# Mutating a minibinder against a DUF4174 protein

Our target was a DUF4174 domain-containing protein from an unclassified Congregibacter.

Target sequence: MGIVGRFCAVDATLECLFESPHPVKKLLFSVLCAGLCMRALAQEPTMISDLRDLQWQHRILVLNEPHNPEALFERLSTNAAAFDERRLIWFVLHGGTVQTNYPETPGDELSTNIRSQLNAGLNEALLIGLDGGVKARGNRLDLEALYAMIDAMPMRRAEQRE

Starting binder sequence: NKGMSEEEMFEEFLEEFREFLKEKGMSEEMVDLFFKDMFEDDPEIEKVMRAFHRELRKIKNPGKYKRMFRRFAEMMLEGFKLWF

A model of the two together, with the target as the first chain:
């Protein structure tokens, strides 16, 4: 189903916009613009303290309290090229710490912020799209399925034609 | 009273939508990629945007215009969530 299927009743959709208050979806991700400005002003290496700083720059894979972290890290390491190709940054929350393939060091607040924002369960994996939305979640990480899901996104296909 | 064609006015409306996307945090490169394929990938999207543009043009109050534009733009972006 294409995007138009969600807008199939254009006139009715327009009337809803004008006649009923739609709640503005969650606080807009203005932090990325502010973060860019602050980085231009900063003298010191910055830390990553909030996943919202990655919005529109990266897709994100969050892995909360994995049952077998050693095996997971080996899988992530082995797949580094496939992740880089898809602008995919991973964050593993394990024993109160956060590990990542992002070049900035995790800040002290990152784990708390991720947990409050996503409310992930034990051993859960979440895929977060470029727009900051949760695109998939579950307790079984299937990297082949993950790549297929990302590669089906029109923006991913547009990136490959770049 | 204008001297602008309907097509020129629609192009200005699309420019407003590009600025909205940049305000959300999209880089200029990502906005360019998005717009390059948007109408070709689903031609009915252009119909929706043109229909909404025609309704927006009836609004003369600038504050109301801005609020309705943002509501539509947010709804459109939500409709594109499978793109990202």
């Amino acid at each position: 189903m294409g995007i138009v299927g969600r807008f199939c009743a254009v006139d009715a959709t327009l009337e809803c916009l004008f006649e009923s208050p739609h709640p503005v979806k969650k606080l807009l991700f203005s932090v990325l613009c502010a973060g860019l400005c602050m980085r231009a002003l900063a003298q010191e290496p910055t830390m990553i303290s909030d996943l919202r700083d990655l919005q529109w720059q990266h897709r994100i894979l969050v892995l909360n309290e994995p049952h077998n972290p050693e095996a997971l890290f080996e899988r992530l390491s082995t797949n580094a090229a496939a992740f880089d190709e898809r602008r995919l940054i991973w964050f593993v929350l394990h024993g109160g710490t956060v590990q990542t393939n992002y070049p900035e060091t995790p800040g002290d607040e990152l784990s708390t912020n991720i947990r409050s924002q996503l409310n992930a369960g034990l051993n859960e994996a979440l895929l977060i799209g470029l727009d900051g939305g949760v695109k998939a979640r579950g307790n079984r990480l299937d990297l082949e399925a993950l790549y297929a899901m990302i590669d089906a996104m029109p923006m991913r296909r547009a990136e490959q034609r770049e | 009273n204008k001297g602008m064609s309907e097509e020129e006015m629609f192009e200005e409306f699309l420019e407003e939508f590009r600025e909205f996307l940049k305000e959300k945090g999209m880089s200029e490169e990502m906005v360019d990629l998005f717009f390059k394929d948007m109408f070709e990938d689903d031609p009915e999207i252009e119909k929706v945007m043109r229909a909404f543009h025609r309704e927006l043009r009836k609004i003369k109050n600038p504050g109301k215009y801005k609020r309705m534009f943002r509501r539509f733009a947010e709804m459109m972006l939500e409709g594109f969530k499978l793109w990202f």

All structures and outcomes here were computed, not measured, with each effect judged from a predicted interface.

## 1. Asp41→Glu

We began with Asp41→Glu, in the binder's second helix, and the variant was predicted to bind better. Aspartate had made no lasting contact, whereas glutamate formed a salt bridge with target Arg157. The extra methylene probably supplied the reach, although the binder also shifted position. This variant became the parent.

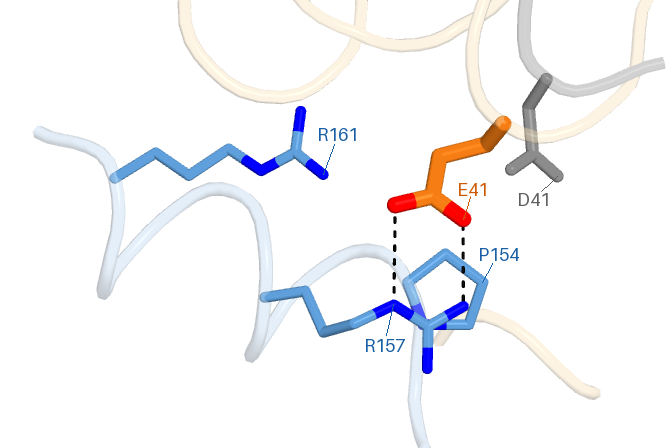
Asp41→Glu near target Pro154, Arg157 and Arg161, with the old side chain gray, the new one orange and target residues blue. These views use one predicted model apiece and draw its polar contacts as dashes; the text goes by what most predictions agree on, which may be fewer bonds.

## 2. Glu40→Met + Phe84→Ile

With Glu40→Met + Phe84→Ile, predicted binding was far worse, and the parent stayed. Binder Glu40 had no stable partner, but the terminal Phe84 had nestled against target Trp56, Leu130, Asp131 and Met155, sharing a backbone hydrogen bond with Leu130. The variant could not be placed reliably. Losing the ring seems the likelier cause, though the mutations came together.

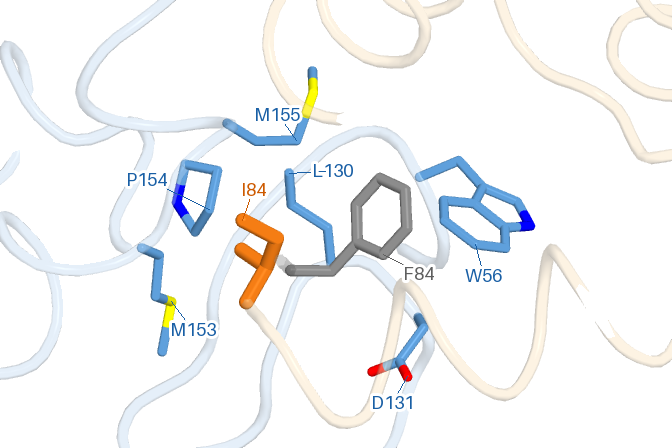
Phe84→Ile, overlaid on the parent's pose, with target Trp56, Leu130, Asp131 and Met155.

## 3. Lys24→Leu

Lys24→Leu, in the first helix, was predicted to bind far worse and was dropped. The lysine had made a backbone hydrogen bond to target Trp56; with leucine, no convincing complex emerged. Such a bond need not depend on the side chain, so the contacts leave this loss unexplained.

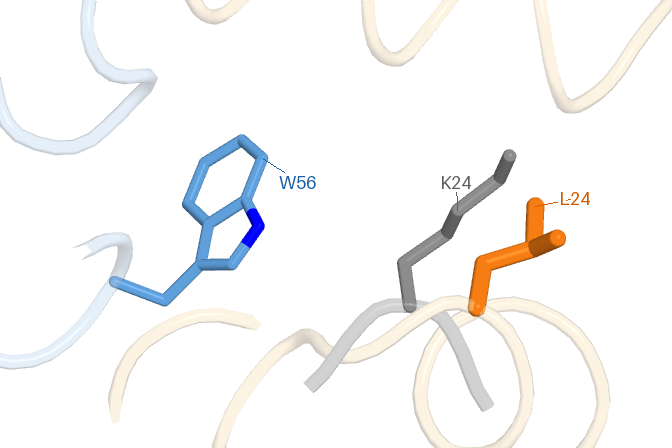
Lys24→Leu, overlaid on the parent's pose, beside target Trp56.

## 4. Phe34→Val

Next came Phe34→Val, which made predicted binding far worse and was discarded. From the second helix, phenylalanine had rested against target Met155, while the valine variant found no dependable position. A short, branched side chain may have fallen short of the methionine or supported the helix poorly.

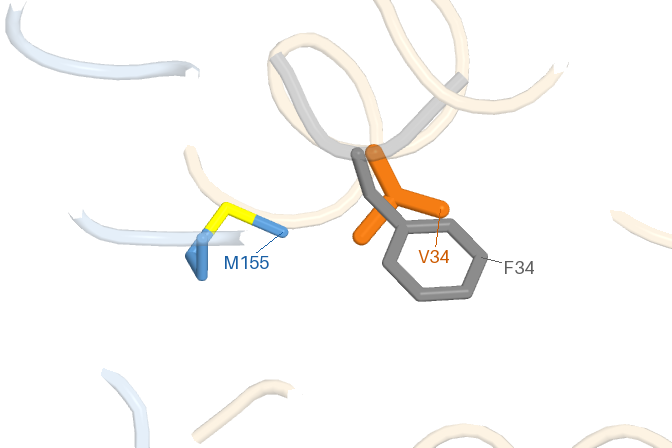
Phe34→Val beside target Met155.

## 5. Leu82→Gly

Leu82→Gly, in the fourth helix, was predicted to bind better and gave us a new parent. Leucine and glycine alike only grazed target Lys135, Met153 and Pro154, so the contacts offer no explanation. Perhaps glycine's flexibility helped the end of the binder settle.

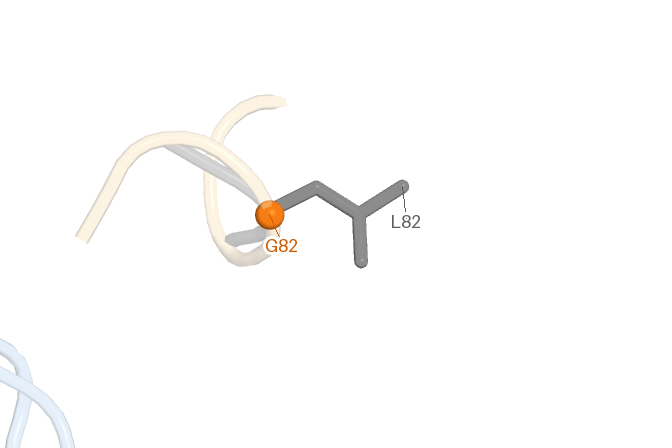
Leu82→Gly, with no target residue near enough to be drawn.

## 6. Asp37→Ala

The variant carrying Asp37→Ala was predicted to bind better, and it was kept. This second-helix aspartate had lain against target Arg161 in a salt bridge; alanine merely brushed target Pro154, Met155 and Ala158. But notice the neighbors: binder Glu40 now paired with Arg161, while binder Met30 lost its contact with Met155. With the bridge replaced, alanine's preference for helices may have tipped the balance.

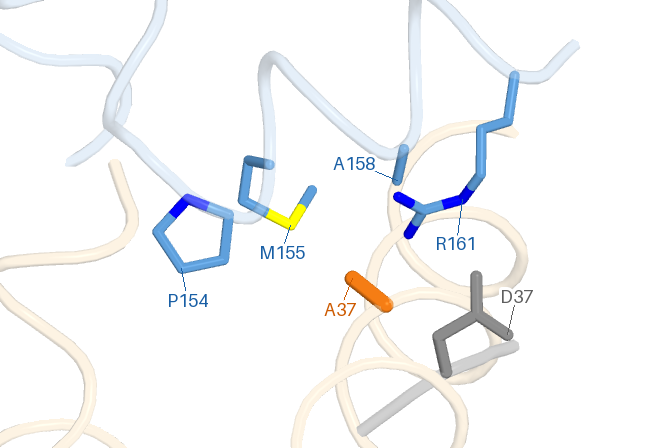
Asp37→Ala among target Pro154, Met155, Ala158 and Arg161.

## 7. Leu33→Arg + Trp83→His

Together, Leu33→Arg + Trp83→His gave far worse predicted binding, and neither was retained. Binder Leu33 had lain along target Met155, Ala158, Glu159 and Glu162. Arginine kept only the glutamates, forming a salt bridge with Glu162 but approaching the like charge of target Arg87. Binder Glu41 also lost a bridge to target Arg161.

At binder position 83, histidine preserved tryptophan's contact with target Pro154 and its backbone bond to Met155. That casts suspicion on the arginine, without isolating it.

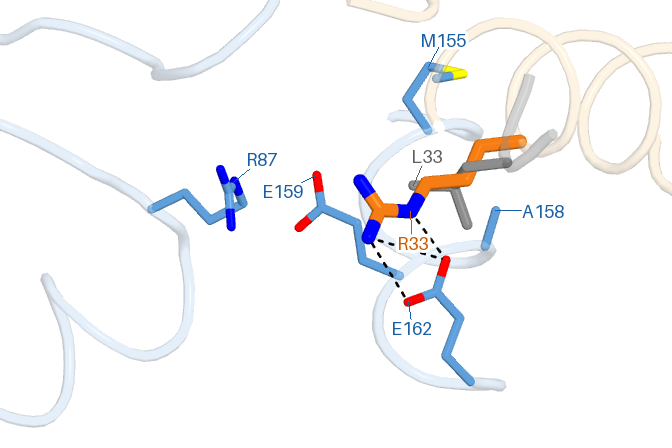
Leu33→Arg among target Arg87, Met155, Ala158, Glu159 and Glu162.

## 8. Met26→Phe

Met26→Phe was predicted to bind worse, so the parent stood. From the loop after the binder's first helix, both side chains leaned on target Trp56. Since the partner was unchanged, we can only suppose that a rigid ring fitted less comfortably than flexible methionine.

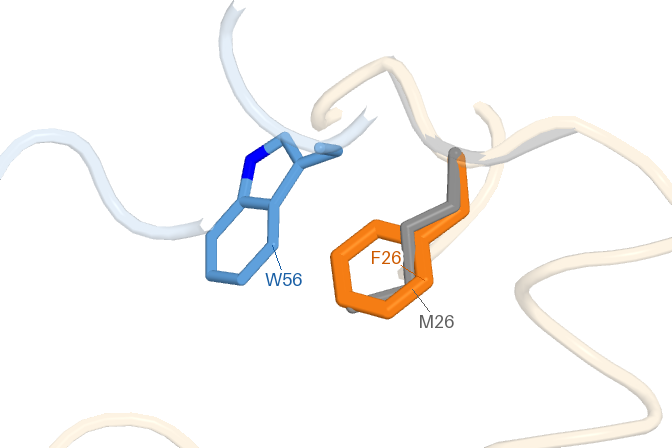
Met26→Phe beside target Trp56, with the parent overlaid on the variant's pose.

## 9. Met26→Val + Lys81→Gly

For Met26→Val + Lys81→Gly, the prediction was far worse binding, and both were set aside. Valine still met target Trp56, and glycine kept the backbone hydrogen bond to target Lys135. Elsewhere, binder Lys24 lost its bond to Trp56, and binder Met30 came against target Arg87. Valine may have reshaped the loop, or glycine loosened the fourth helix; we cannot separate them.

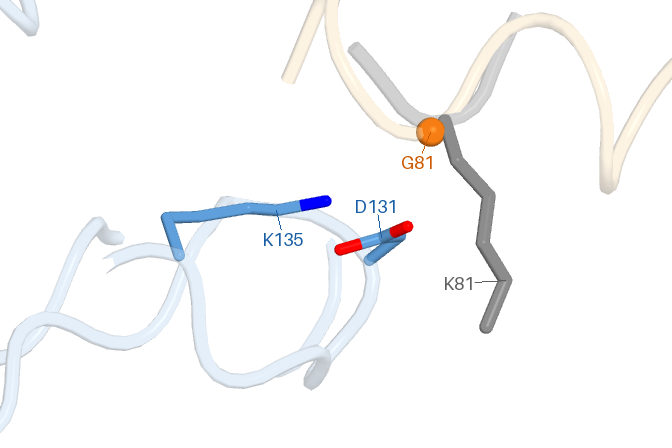
Lys81→Gly near target Asp131 and Lys135.

## 10. Leu77→Glu

Leu77→Glu, in the fourth helix, was predicted to bind far worse and went no further. Leucine had covered part of target Trp56, and with glutamate there was no trustworthy arrangement to inspect. Burying a carboxylate against that largely nonpolar ring would plausibly be costly.

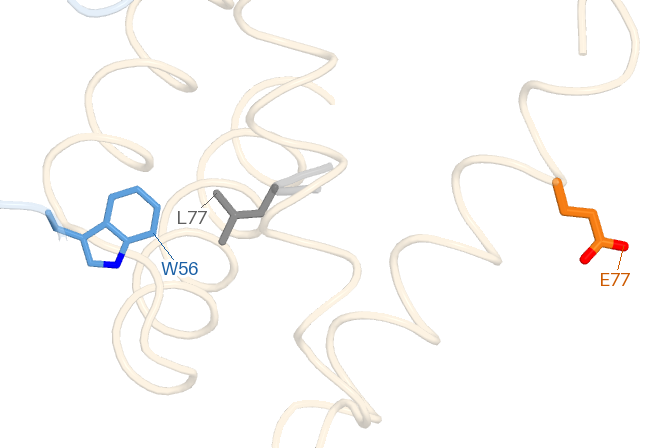
Leu77→Glu, overlaid on the parent's pose, beside target Trp56.

## 11. Glu40→Ala + Lys81→Tyr

Glu40→Ala + Lys81→Tyr left predicted binding about the same, and the parent remained. Alanine gave up the salt bridge to target Arg161. Tyrosine kept the backbone bond to target Lys135, settled against Gly133 and Lys135, and hydrogen-bonded to the backbone of target Val134. A loss and a gain may have canceled, or neither mattered much.

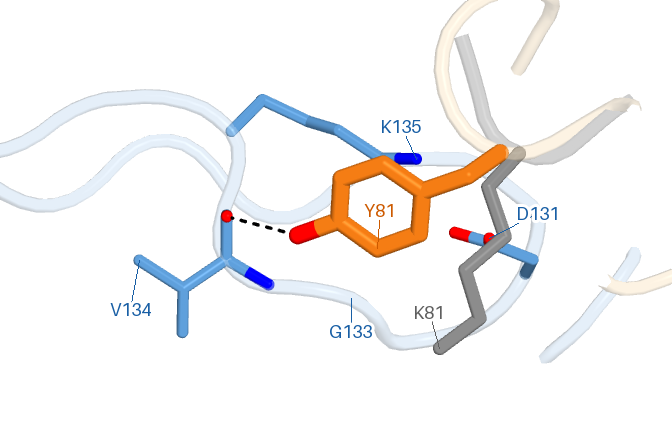
Lys81→Tyr near target Asp131, Gly133, Val134 and Lys135.

## 12. Phe84→Leu

With Phe84→Leu, the binder was predicted to bind far worse, so phenylalanine stayed. Leucine still touched target Trp56, Asp131 and Met155, but lost the packing against Leu130 despite keeping the backbone bond there.

The changes spread. Target Met155 lost its contact with binder Leu33 and its backbone bond with binder Trp83, while binder Lys36 neared the positive charge of target Arg161. New packing by binder Met30 and Ala37 apparently could not compensate. The broad ring may therefore have helped seat the whole binder.

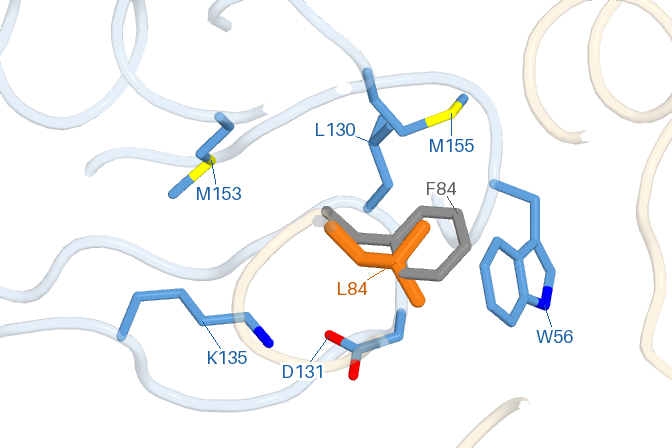
Phe84→Leu among target Trp56, Leu130, Asp131 and Met155.

## 13. Met26→Leu

Predicted binding was worse with Met26→Leu, which was not adopted. Leucine touched target Trp56 as methionine had, so the contacts alone do not tell us why. Alongside the phenylalanine and valine variants, it suggests that this loop position suited a slender, unbranched chain.

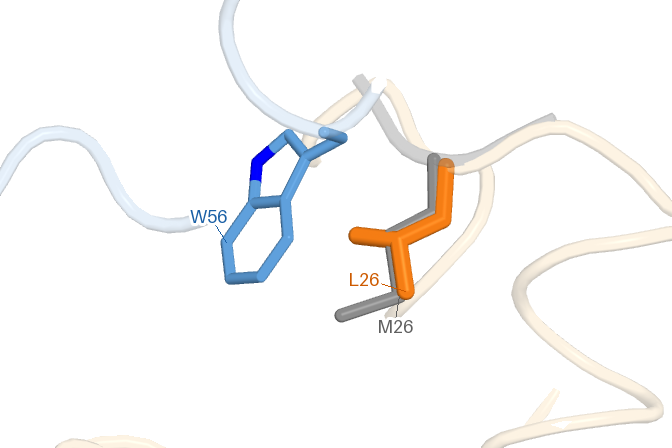
Met26→Leu beside target Trp56.

## 14. Lys2→Glu + Trp83→Tyr

The combination Lys2→Glu + Trp83→Tyr was predicted to bind better and became the parent. Binder position 2, in the opening loop, made no persistent contact before or after. Tyrosine kept tryptophan's contact with target Pro154 and backbone bond to Met155, and now also pressed against that methionine. A snugger fit is plausible, but the distant charge reversal may have contributed.

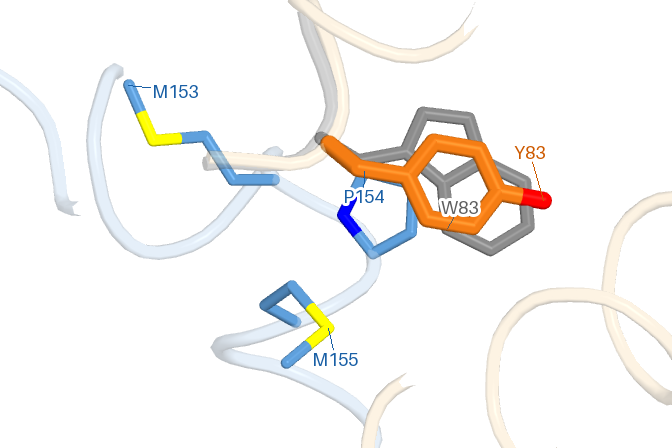
Trp83→Tyr near target Met153, Pro154 and Met155.

## 15. Phe84→Tyr

Phe84→Tyr yielded a variant predicted to bind worse, and it was left behind. Tyrosine preserved the contacts with target Trp56, Leu130, Asp131 and Met155, including the backbone bond. Although binder Met30, Lys36 and Ala37 gained packing, binder Lys24 lost its bond to Trp56, and binder Leu33 parted from target Glu162. Accommodating the hydroxyl may have nudged the binder out of alignment.

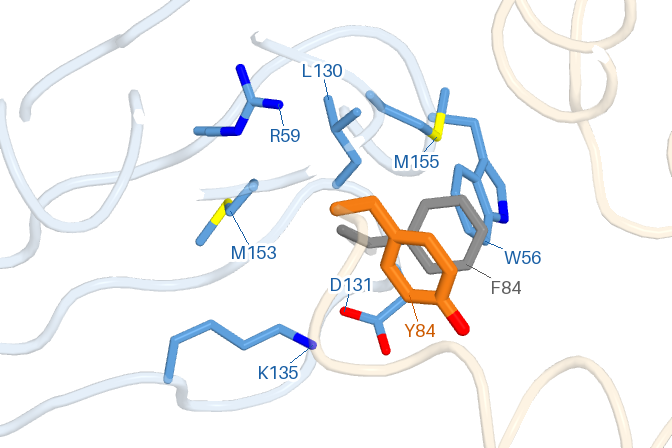
Phe84→Tyr among target Trp56, Arg59, Leu130, Asp131 and Met155.

## 16. Lys81→Arg

Lys81→Arg was predicted to bind about as well as the parent, which was retained. The backbone hydrogen bond to target Lys135 persisted, although arginine brought its positive charge near that lysine. Any repulsion seems to have mattered little.

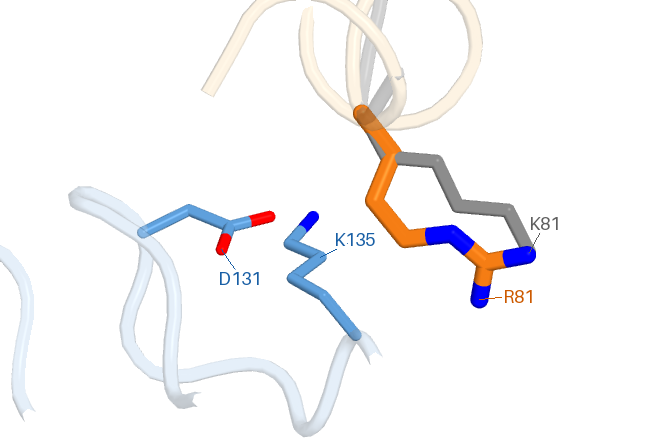
Lys81→Arg near target Asp131 and Lys135.

## The final design and what the target wants

The best design was variant 14, carrying Lys2→Glu + Asp37→Ala + Asp41→Glu + Leu82→Gly + Trp83→Tyr. It was predicted to bind far better than the starting binder, with a confidently modeled interface.

Final sequence: NEGMSEEEMFEEFLEEFREFLKEKGMSEEMVDLFFKAMFEEDPEIEKVMRAFHRELRKIKNPGKYKRMFRRFAEMMLEGFKGYF

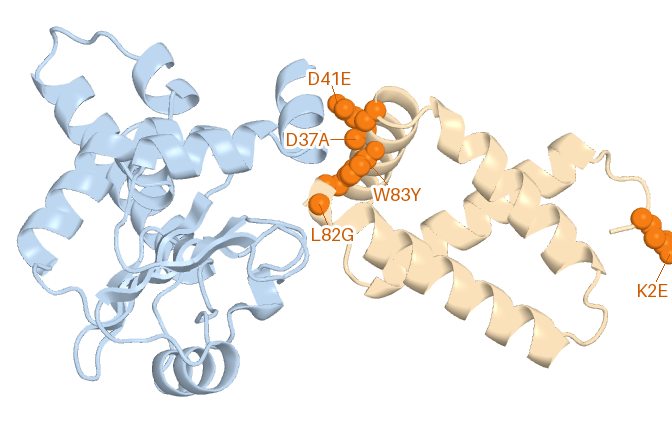
The final complex, with the target pale blue, the binder pale orange and side chains that differ from the start as orange spheres.

So what should we take home? The predictions favored a closely fitted hydrophobic surface around target Trp56, Leu130 and Met155. On the binder, that meant phenylalanine at 84 and 34, methionine at 26 and leucine at 77. Leucine at 33 and tyrosine at 83 were also favored, though that evidence came from paired mutations.

Beside this patch, the predictions favored a glutamate at binder position 41, long enough to reach target Arg157 and Arg161, with a small alanine at 37. They also preferred lysine at binder position 24 and glycine at 82, for less evident reasons. Position 81, which bonded through the backbone, tolerated arginine and, in a paired change, tyrosine.

By these predictions, the things to avoid were shrinking either phenylalanine, adding a hydroxyl at 84, replacing binder Met26 with a branched or aromatic residue, and putting charge on the hydrophobic face, at 77 and probably at 33.